# Minibinder substitutions against an Enterobacteriaceae periplasmic protein

The starting design was an 80-residue helical minibinder, modelled against a periplasmic protein from Enterobacteriaceae. All structures and binding effects here are computational predictions, not experimental measurements.

Target sequence: MKKLMIAITLATVAAAPAHAINAKYREQLERSGCNEMNAGQGCDIHKTKAQNAAEAKKSQNFSKFAGTYSVFLRNGQRIGNKIIVVKPHEVRYNGHLAERPRVVNGVLLFSVQEAQFSITSTHGNELGTWFNDANDTGGTIGR

Starting binder: QEEEKEDKILAEVAKISNKLIEFIEKAKDEKQLNEIEKKIEKFFDKYEKENKGSRAAKWIRNLMFALLNFYEKKEKELEQ

Predicted starting complex, target first:
Amino acid sequence: MKKLMIAITLATVAAAPAHAINAKYREQLERSGCNEMNAGQGCDIHKTKAQNAAEAKKSQNFSKFAGTYSVFLRNGQRIGNKIIVVKPHEVRYNGHLAERPRVVNGVLLFSVQEAQFSITSTHGNELGTWFNDANDTGGTIGR
Amino acid sequence: QEEEKEDKILAEVAKISNKLIEFIEKAKDEKQLNEIEKKIEKFFDKYEKENKGSRAAKWIRNLMFALLNFYEKKEKELEQ
Repeated sequence: MKKLMIAITLATVAAAPAHAINAKYREQLERSGCNEMNAGQGCDIHKTKAQNAAEAKKSQNFSKFAGTYSVFLRNGQRIGNKIIVVKPHEVRYNGHLAERPRVVNGVLLFSVQEAQFSITSTHGNELGTWFNDANDTGGTIGR
Repeated sequence: QEEEKEDKILAEVAKISNKLIEFIEKAKDEKQLNEIEKKIEKFFDKYEKENKGSRAAKWIRNLMFALLNFYEKKEKELEQ
């Protein structure tokens, strides 16, 4: 259904030759190195190609967070022992690749199905949290 | 777009949490920790209200619990 709706939407655009008002937007895309798929989703049309490339490289370097982590409920009960493994360019949960791992403003973010995870690091102290939308559970992440 | 807005909120809250961790690490007595606890509550109450009804509010609440666990660990260290 979602793919079909996207295809229907694309088929209805026929007035493209009169898009003088879009020339500025196209220039921003070209200058920034963004495309319509990633603009506003990891690529900033107000930055240069070099700036976007540098930020993309930083967002995919997890070295500061490298190691293993356990998952706990809010009450401190451990429910996942050493279940998160972070390597410089890879995050695994229970042996499987995590979804969309990225560093945003010094925070490692990733998801596993409907669970969302975040880890920060300050001088070797990690502050980690998670929550699962499917069952409204959540808690902490620790070493 | 919605994922980017959530990422921005999470990153902003996490940056402030890092500053709070630094305050907790530098605290020398329980009086200073009590002041930090007030900052934690005020900060997270603000962000939870601003994101009420969203996924971000639940995530922010869990971040608060993680930070308070760190705070309690420091509190026990100062009692020694």

Binder helices 1 and 3 lay across a surface made mostly of target strands. Helix 1 ran from target R100 and R102, past the hydrophobic V104, V107 and L109, to T120 and T122. Helix 3 covered target L127, T129 and F131 and reached the loop residue R74. Each variant was built on, and compared with, the working design: the best sequence up to that point.

## Q1L/L10N/A11G/R55I

This variant was predicted to weaken binding. Binder L10 had rested on target L109, A11 on V104 and N105, and R55 on D133, while Q1 only grazed the target. No reliable pose emerged. A polar asparagine against leucine and a helix-loosening glycine are both plausible costs, but neither was tested alone.

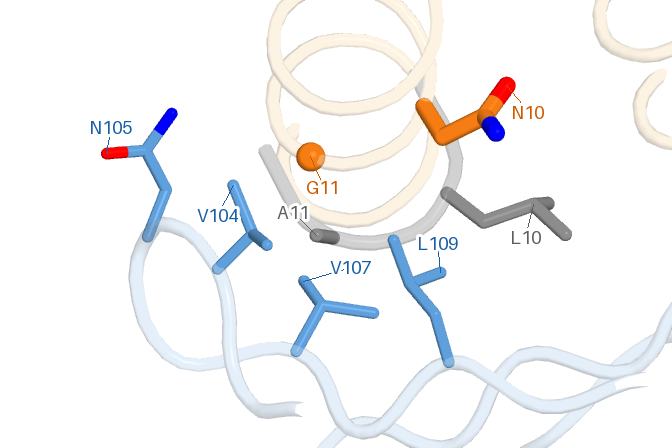
Binder A11G and L10N near target V104, N105, V107 and L109, with old side chains gray, new ones orange and target residues blue. Each close-up shows one of several predicted models, with close polar atoms joined by dashes; a bond that most other predictions lack is treated as absent in the text.

## A11K/A14L

The predicted effect was negative. Both binder alanines faced the target from helix 1, A11 against V104 and N105 and A14 against V107. The variant could not be placed with confidence. Alanine lets a helix approach closely, so the longer side chains may have lacked room.

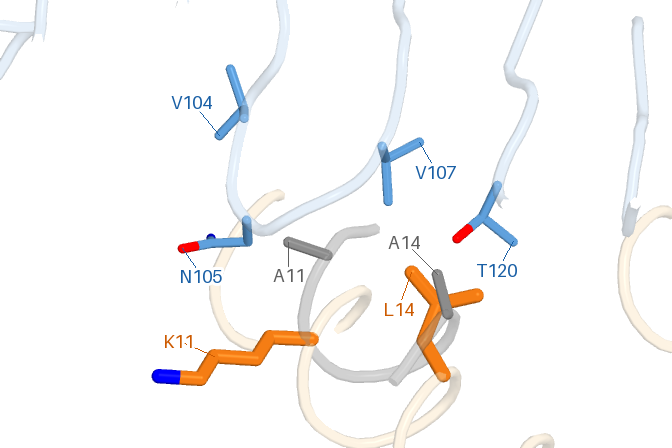
Binder A11K and A14L with target V104, N105, V107 and T120.

## A11L/A14Y

Leucine and tyrosine at the same binder positions ranked lower, again without a dependable pose. Leucine is chemically suited to the target valines that the alanines had touched, which suggests a problem of size beyond any cost of lysine's charge.

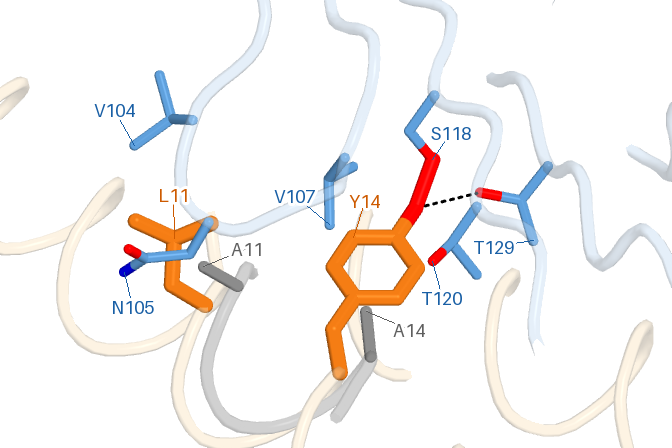
Binder A14Y and A11L with target V104, N105, V107, S118, T120 and T129.

## E3Y/F70I

Predicted binding was essentially unchanged. Binder E3 had formed a salt bridge with target R100, whereas Y3 found no lasting partner. On helix 3, F70 had leaned on target N125, and I70 only brushed L127. Binder N18 gained packing against target T122. Neither original contact appeared essential.

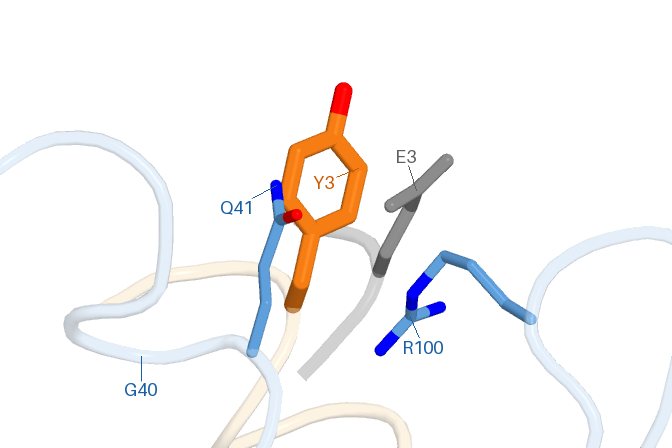
Binder E3Y with target G40, Q41 and R100.

## E3D/E22D

Shortening these two binder glutamates left the ranking about level. D3 kept the charge but lost the salt bridge to target R100, and position 22 remained at the fringe near target H123. Elsewhere, binder W59 picked up target F117 while L10 left L109. The bridge from position 3 again looked dispensable.

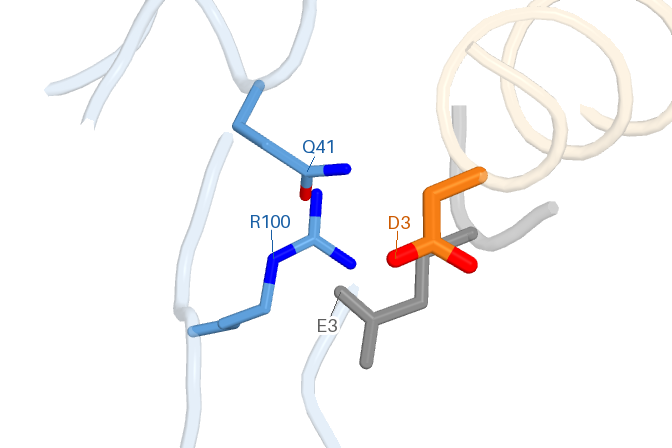
Binder E3D with target Q41 and R100.

## A11L/F70M

This pair was predicted to diminish binding. The model gave no trustworthy arrangement to replace the contacts of binder A11 with target V104 and N105, or of F70 with N125. Since position 70 had already tolerated isoleucine, crowding by L11 is the likelier explanation.

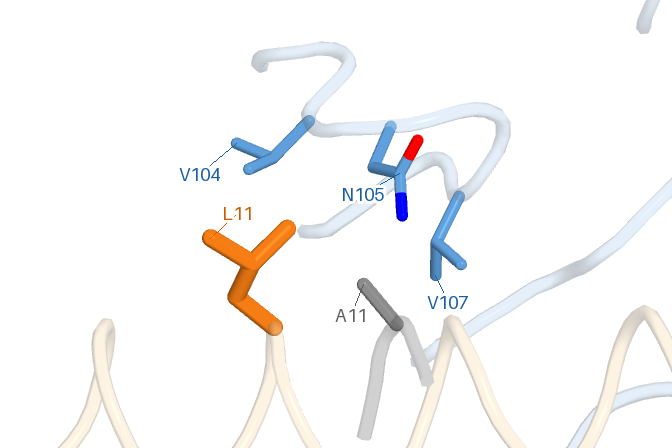
Binder A11L with target V104, N105 and V107.

## Q1S/N62S

The predicted effect was neutral. At the binder's N-terminus, S1 turned a glancing contact into a hydrogen bond with the backbone of target G40. On helix 3, S62 kept the asparagine's hydrogen bond to the target W130 backbone and its packing on F131, losing only G138. A smaller polar residue seemed sufficient there, but the starting design remained the working design.

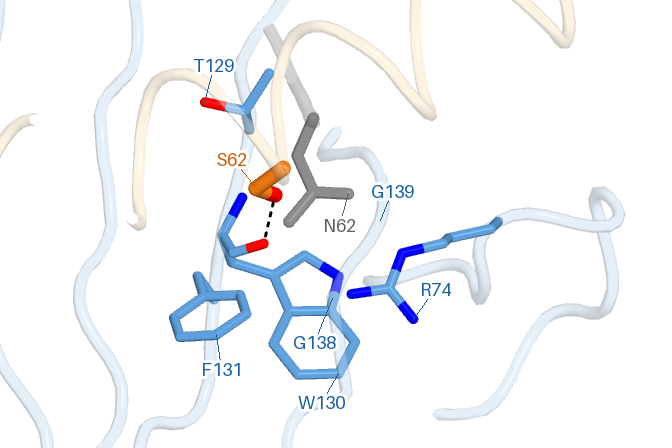
Binder N62S with target R74, T129, W130, F131, G138 and G139.

## D7L/N18Q/R55L/W59I

This variant ranked far lower. Binder D7 had made salt bridges with target R100 and R102, N18 had hydrogen-bonded to T120 and T122, and R55 and W59 had lain against D133 and F131. No credible pose remained. Leucine cannot pair with arginine as aspartate does, which makes D7L a suspect, though any of the substitutions could have contributed.

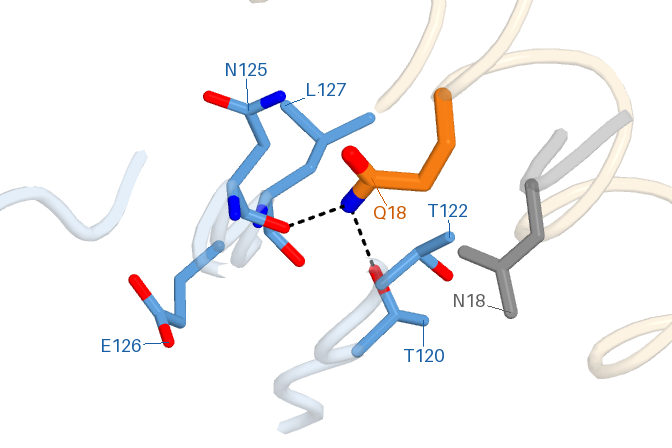
Binder N18Q with target T120, T122, N125, E126 and L127.

## W59H/F65E

These helix 3 substitutions were predicted to strengthen binding and entered the working design. Binder W59 had packed against target F131; the smaller H59 kept that contact and added Q116 and W130. F65 had rested on target R74, and E65 added a salt bridge to that packing. Charge pairing and a better-fitting ring may both have helped.

On helix 1, binder K15 gained a hydrogen bond to the target N105 backbone, while L10 lost L109 and N18 lost its bond to T122.

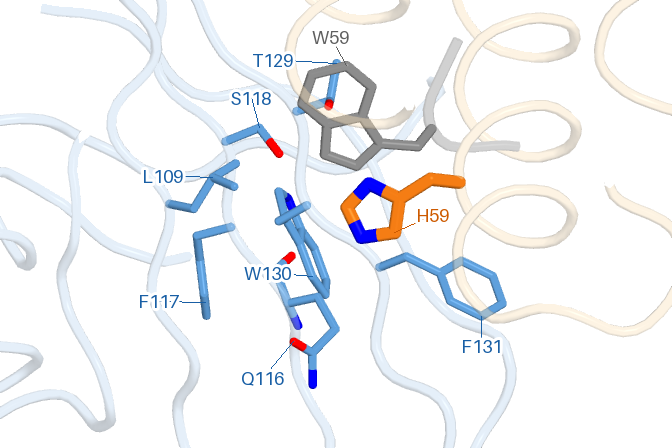
Binder W59H with target L109, Q116, F117, S118, T129, W130 and F131.

## E3Q/L63Q

The two glutamines ranked higher and were carried forward. Binder L63 had simply packed against target T129, whereas Q63 also hydrogen-bonded to it, a good match for threonine's hydroxyl. Q3 gave up the salt bridge to target R100.

The pose shifted: binder H59 gained a hydrogen bond to target D133, N18 regained T122, and D7 lost its bridge to R100. Because earlier changes at position 3 had made little difference, Q63 is the more plausible source of the gain.

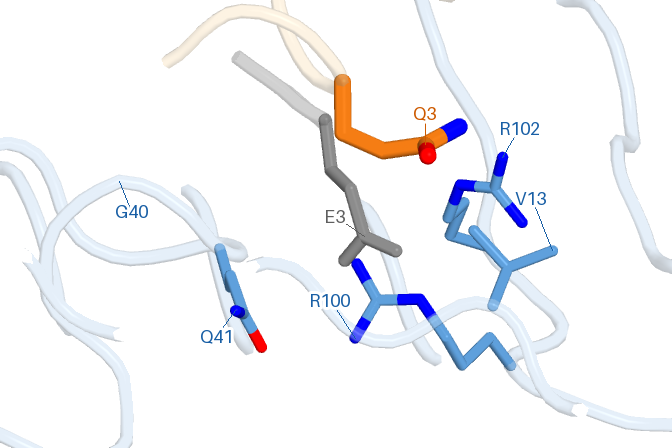
Binder E3Q with target V13, G40, Q41, R100 and R102.

## D7Q/Q63V

The predicted effect was strongly negative, and the binder could no longer be positioned reliably. D7Q removed the charge that paired with target R102, and Q63V removed the amide that bonded to target T129. Both losses could matter, although the starting design had held its pose with a nonpolar residue at 63, pointing toward D7.

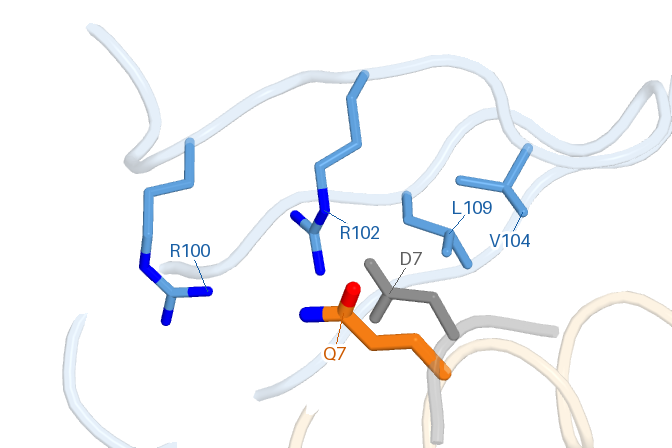
Binder D7Q with target R100, R102, V104 and L109.

## N18I/A66S

This variant was predicted to boost binding and became the working design. Binder N18 had hydrogen-bonded to target T120 and T122; I18 instead packed across T120, E126, G128 and T129. A66 had made little contact, but S66 hydrogen-bonded to target R74. Threonine methyl groups and a flat glycine can accommodate a hydrophobic side chain, which may have offset the lost bonds.

As the pose moved, binder D7 recovered target R100 and L10 recovered L109, while A14 drew away from V107.

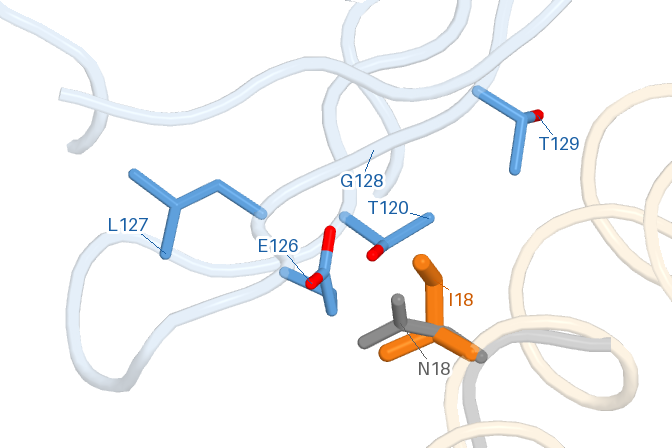
Binder N18I with target T120, E126, L127, G128 and T129, the old binder laid onto the new pose.

## K8W/K58H/Q63T/F70N

Together these ranked lower. Binder W8 made fuller contact with target V104 and N105 than lysine had, but helix 3 lost ground. H58 lacked the lysine's hydrogen bond to the target D133 backbone, T63 no longer engaged T129, and N70 gave up the phenylalanine's packing on E126 and T140. Those losses probably outweighed the added contact on helix 1.

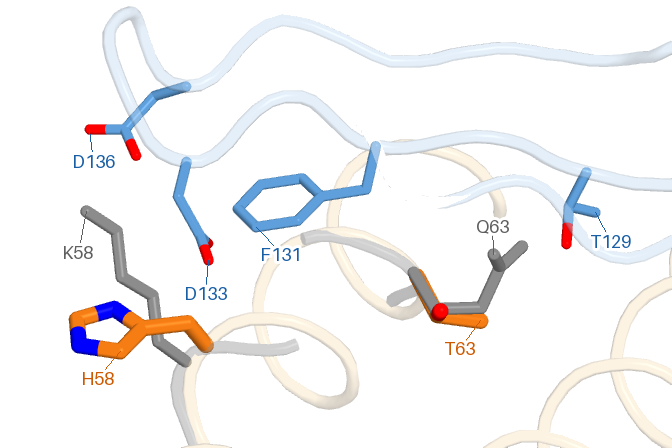
Binder K58H and Q63T with target T129, F131, D133 and D136.

## A14K/N69K

The two lysines were predicted to weaken binding sharply. Binder A14 had only skimmed the target, whereas K14 packed against V107, S118, T120 and L127 and hydrogen-bonded to S118, T129 and the L127 backbone. Position 69 stayed against target R74, now placing like charges together.

The pose shifted, and binder Q1, Q3 and D7 lost interactions with target G40 or R100. Despite its new contacts, K14 may have displaced helix 1 and buried a charge without an acidic partner.

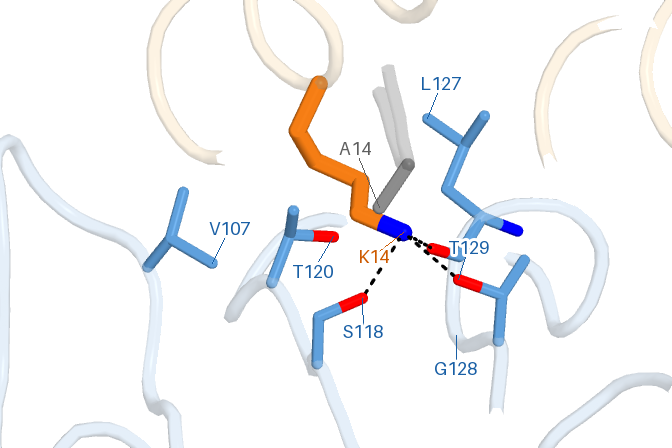
Binder A14K with target V107, S118, T120, L127, G128 and T129.

## Q63S/S66N

The predicted effect was negative. Binder N66 preserved the serine's hydrogen bond to target R74 and added another to the G139 backbone. S63, however, lost the glutamine's hold on target T129, and binder I18 also left T129 and E126. As with threonine earlier, a short hydroxyl side chain at 63 seemed unable to span the gap.

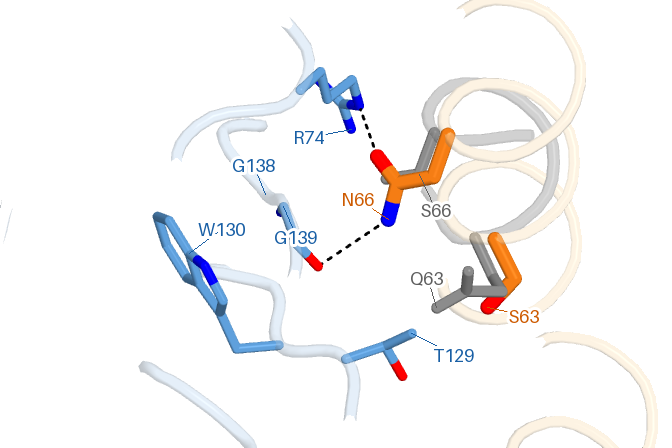
Binder S66N and Q63S with target R74, T129, W130, G138 and G139.

## Q1L/E65D

This pair was predicted to diminish binding. Binder L1 retained the backbone hydrogen bond to target G40 but lost the glutamine's packing there. D65 still touched target R74 without forming the salt bridge that E65 had made. Aspartate is one carbon shorter, so reach probably mattered as well as charge, although Q1L may share the cost.

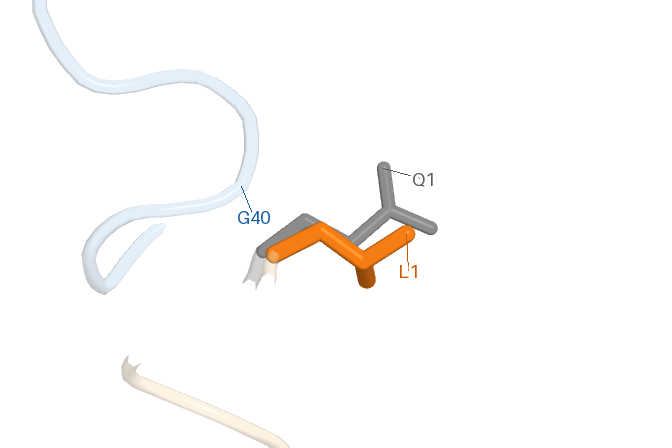
Binder Q1L with target G40.

## A14T/K19E/E22L/N62S

This variant ranked higher and replaced the working design. Binder T14 packed against target V107, S118 and T120 and hydrogen-bonded to S118. Threonine apparently filled the space beside alanine without the bulk of leucine, tyrosine or lysine. Binder positions 19 and 22 had lacked steady partners; now E19 hydrogen-bonded to target T122 and H123, and L22 rested on L127.

Binder S62 kept the asparagine's contact with target F131 and hydrogen-bonded to R74. In the shifted pose, binder K58 gained a salt bridge with target D133, while D7 lost R100. N62S had been in a neutral variant earlier, so the helix 1 substitutions are the likelier contributors, though none was isolated.

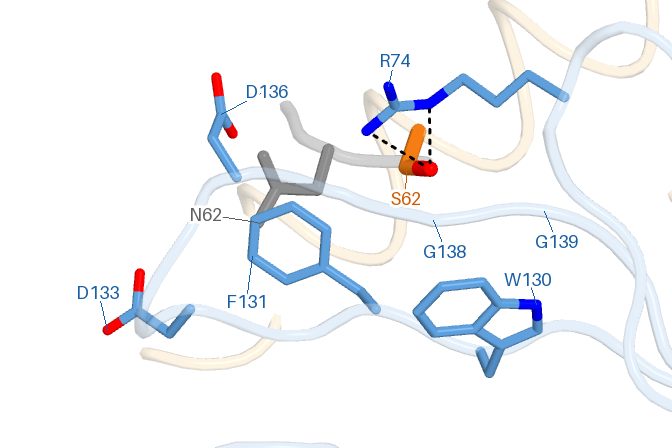
Binder N62S with target R74, W130, F131, D133, D136, G138 and G139.

## Q3R/L22Y

Predicted binding stayed about the same, and neither substitution was kept. Binder Q3 had been marginal, while R3 packed against target R100 despite their like charges. Y22 exchanged the leucine's contact with target L127 for H123. Binder D7 regained its bridge to R100 and I18 reached T122, which may have balanced any repulsion.

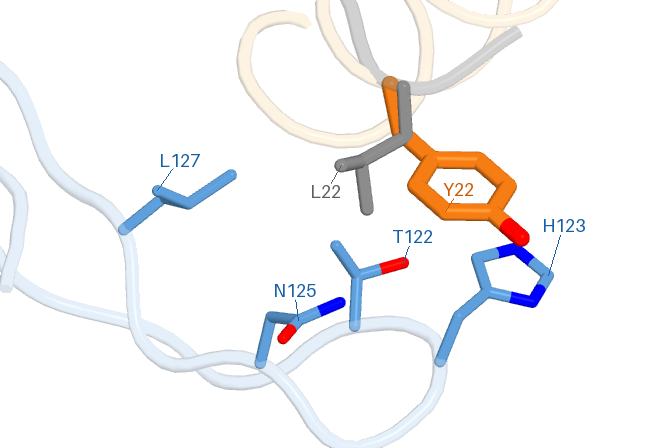
Binder L22Y with target T122, H123, N125 and L127.

## Final design

The best design overall carried E3Q/A14T/N18I/K19E/E22L/W59H/N62S/L63Q/F65E/A66S. It ranked far higher than the starting design, and its interface was predicted with confidence.

Final binder: QEQEKEDKILAEVTKISIELILFIEKAKDEKQLNEIEKKIEKFFDKYEKENKGSRAAKHIRSQMESLLNFYEKKEKELEQ

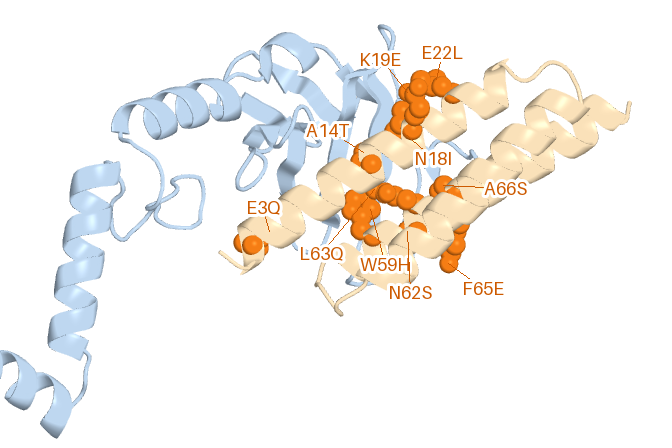
The final complex, with the target pale blue, the binder pale orange and side chains that differ from the start as orange spheres.

## What the predictions favor

Along binder helix 1, the predictions favor an acidic D7 opposite target R102, a hydrophobic L10 on L109 and a small A11 against V104 and V107. Position 14 suits a compact residue such as threonine, which can both pack and bond to target S118. Binder I18 covers target T120, L127 and G128, with E19 supplying hydrogen bonds to T122 and H123.

Helix 3 is favored with polar side chains of the right length: binder K58 for target D133, H59 for Q116, T129 and F131, Q63 for T129, and E65 for R74. Serine or asparagine serves at binder position 62. Positions 3 and 22 appear tolerant.

The predictions argue against replacing A11, placing long or bulky residues at 14, removing the charge at 7, or shortening Q63 or E65. Lysine at 69, beside target R74, is also suspect. Because every variant combined substitutions, these preferences are inferences from the whole series.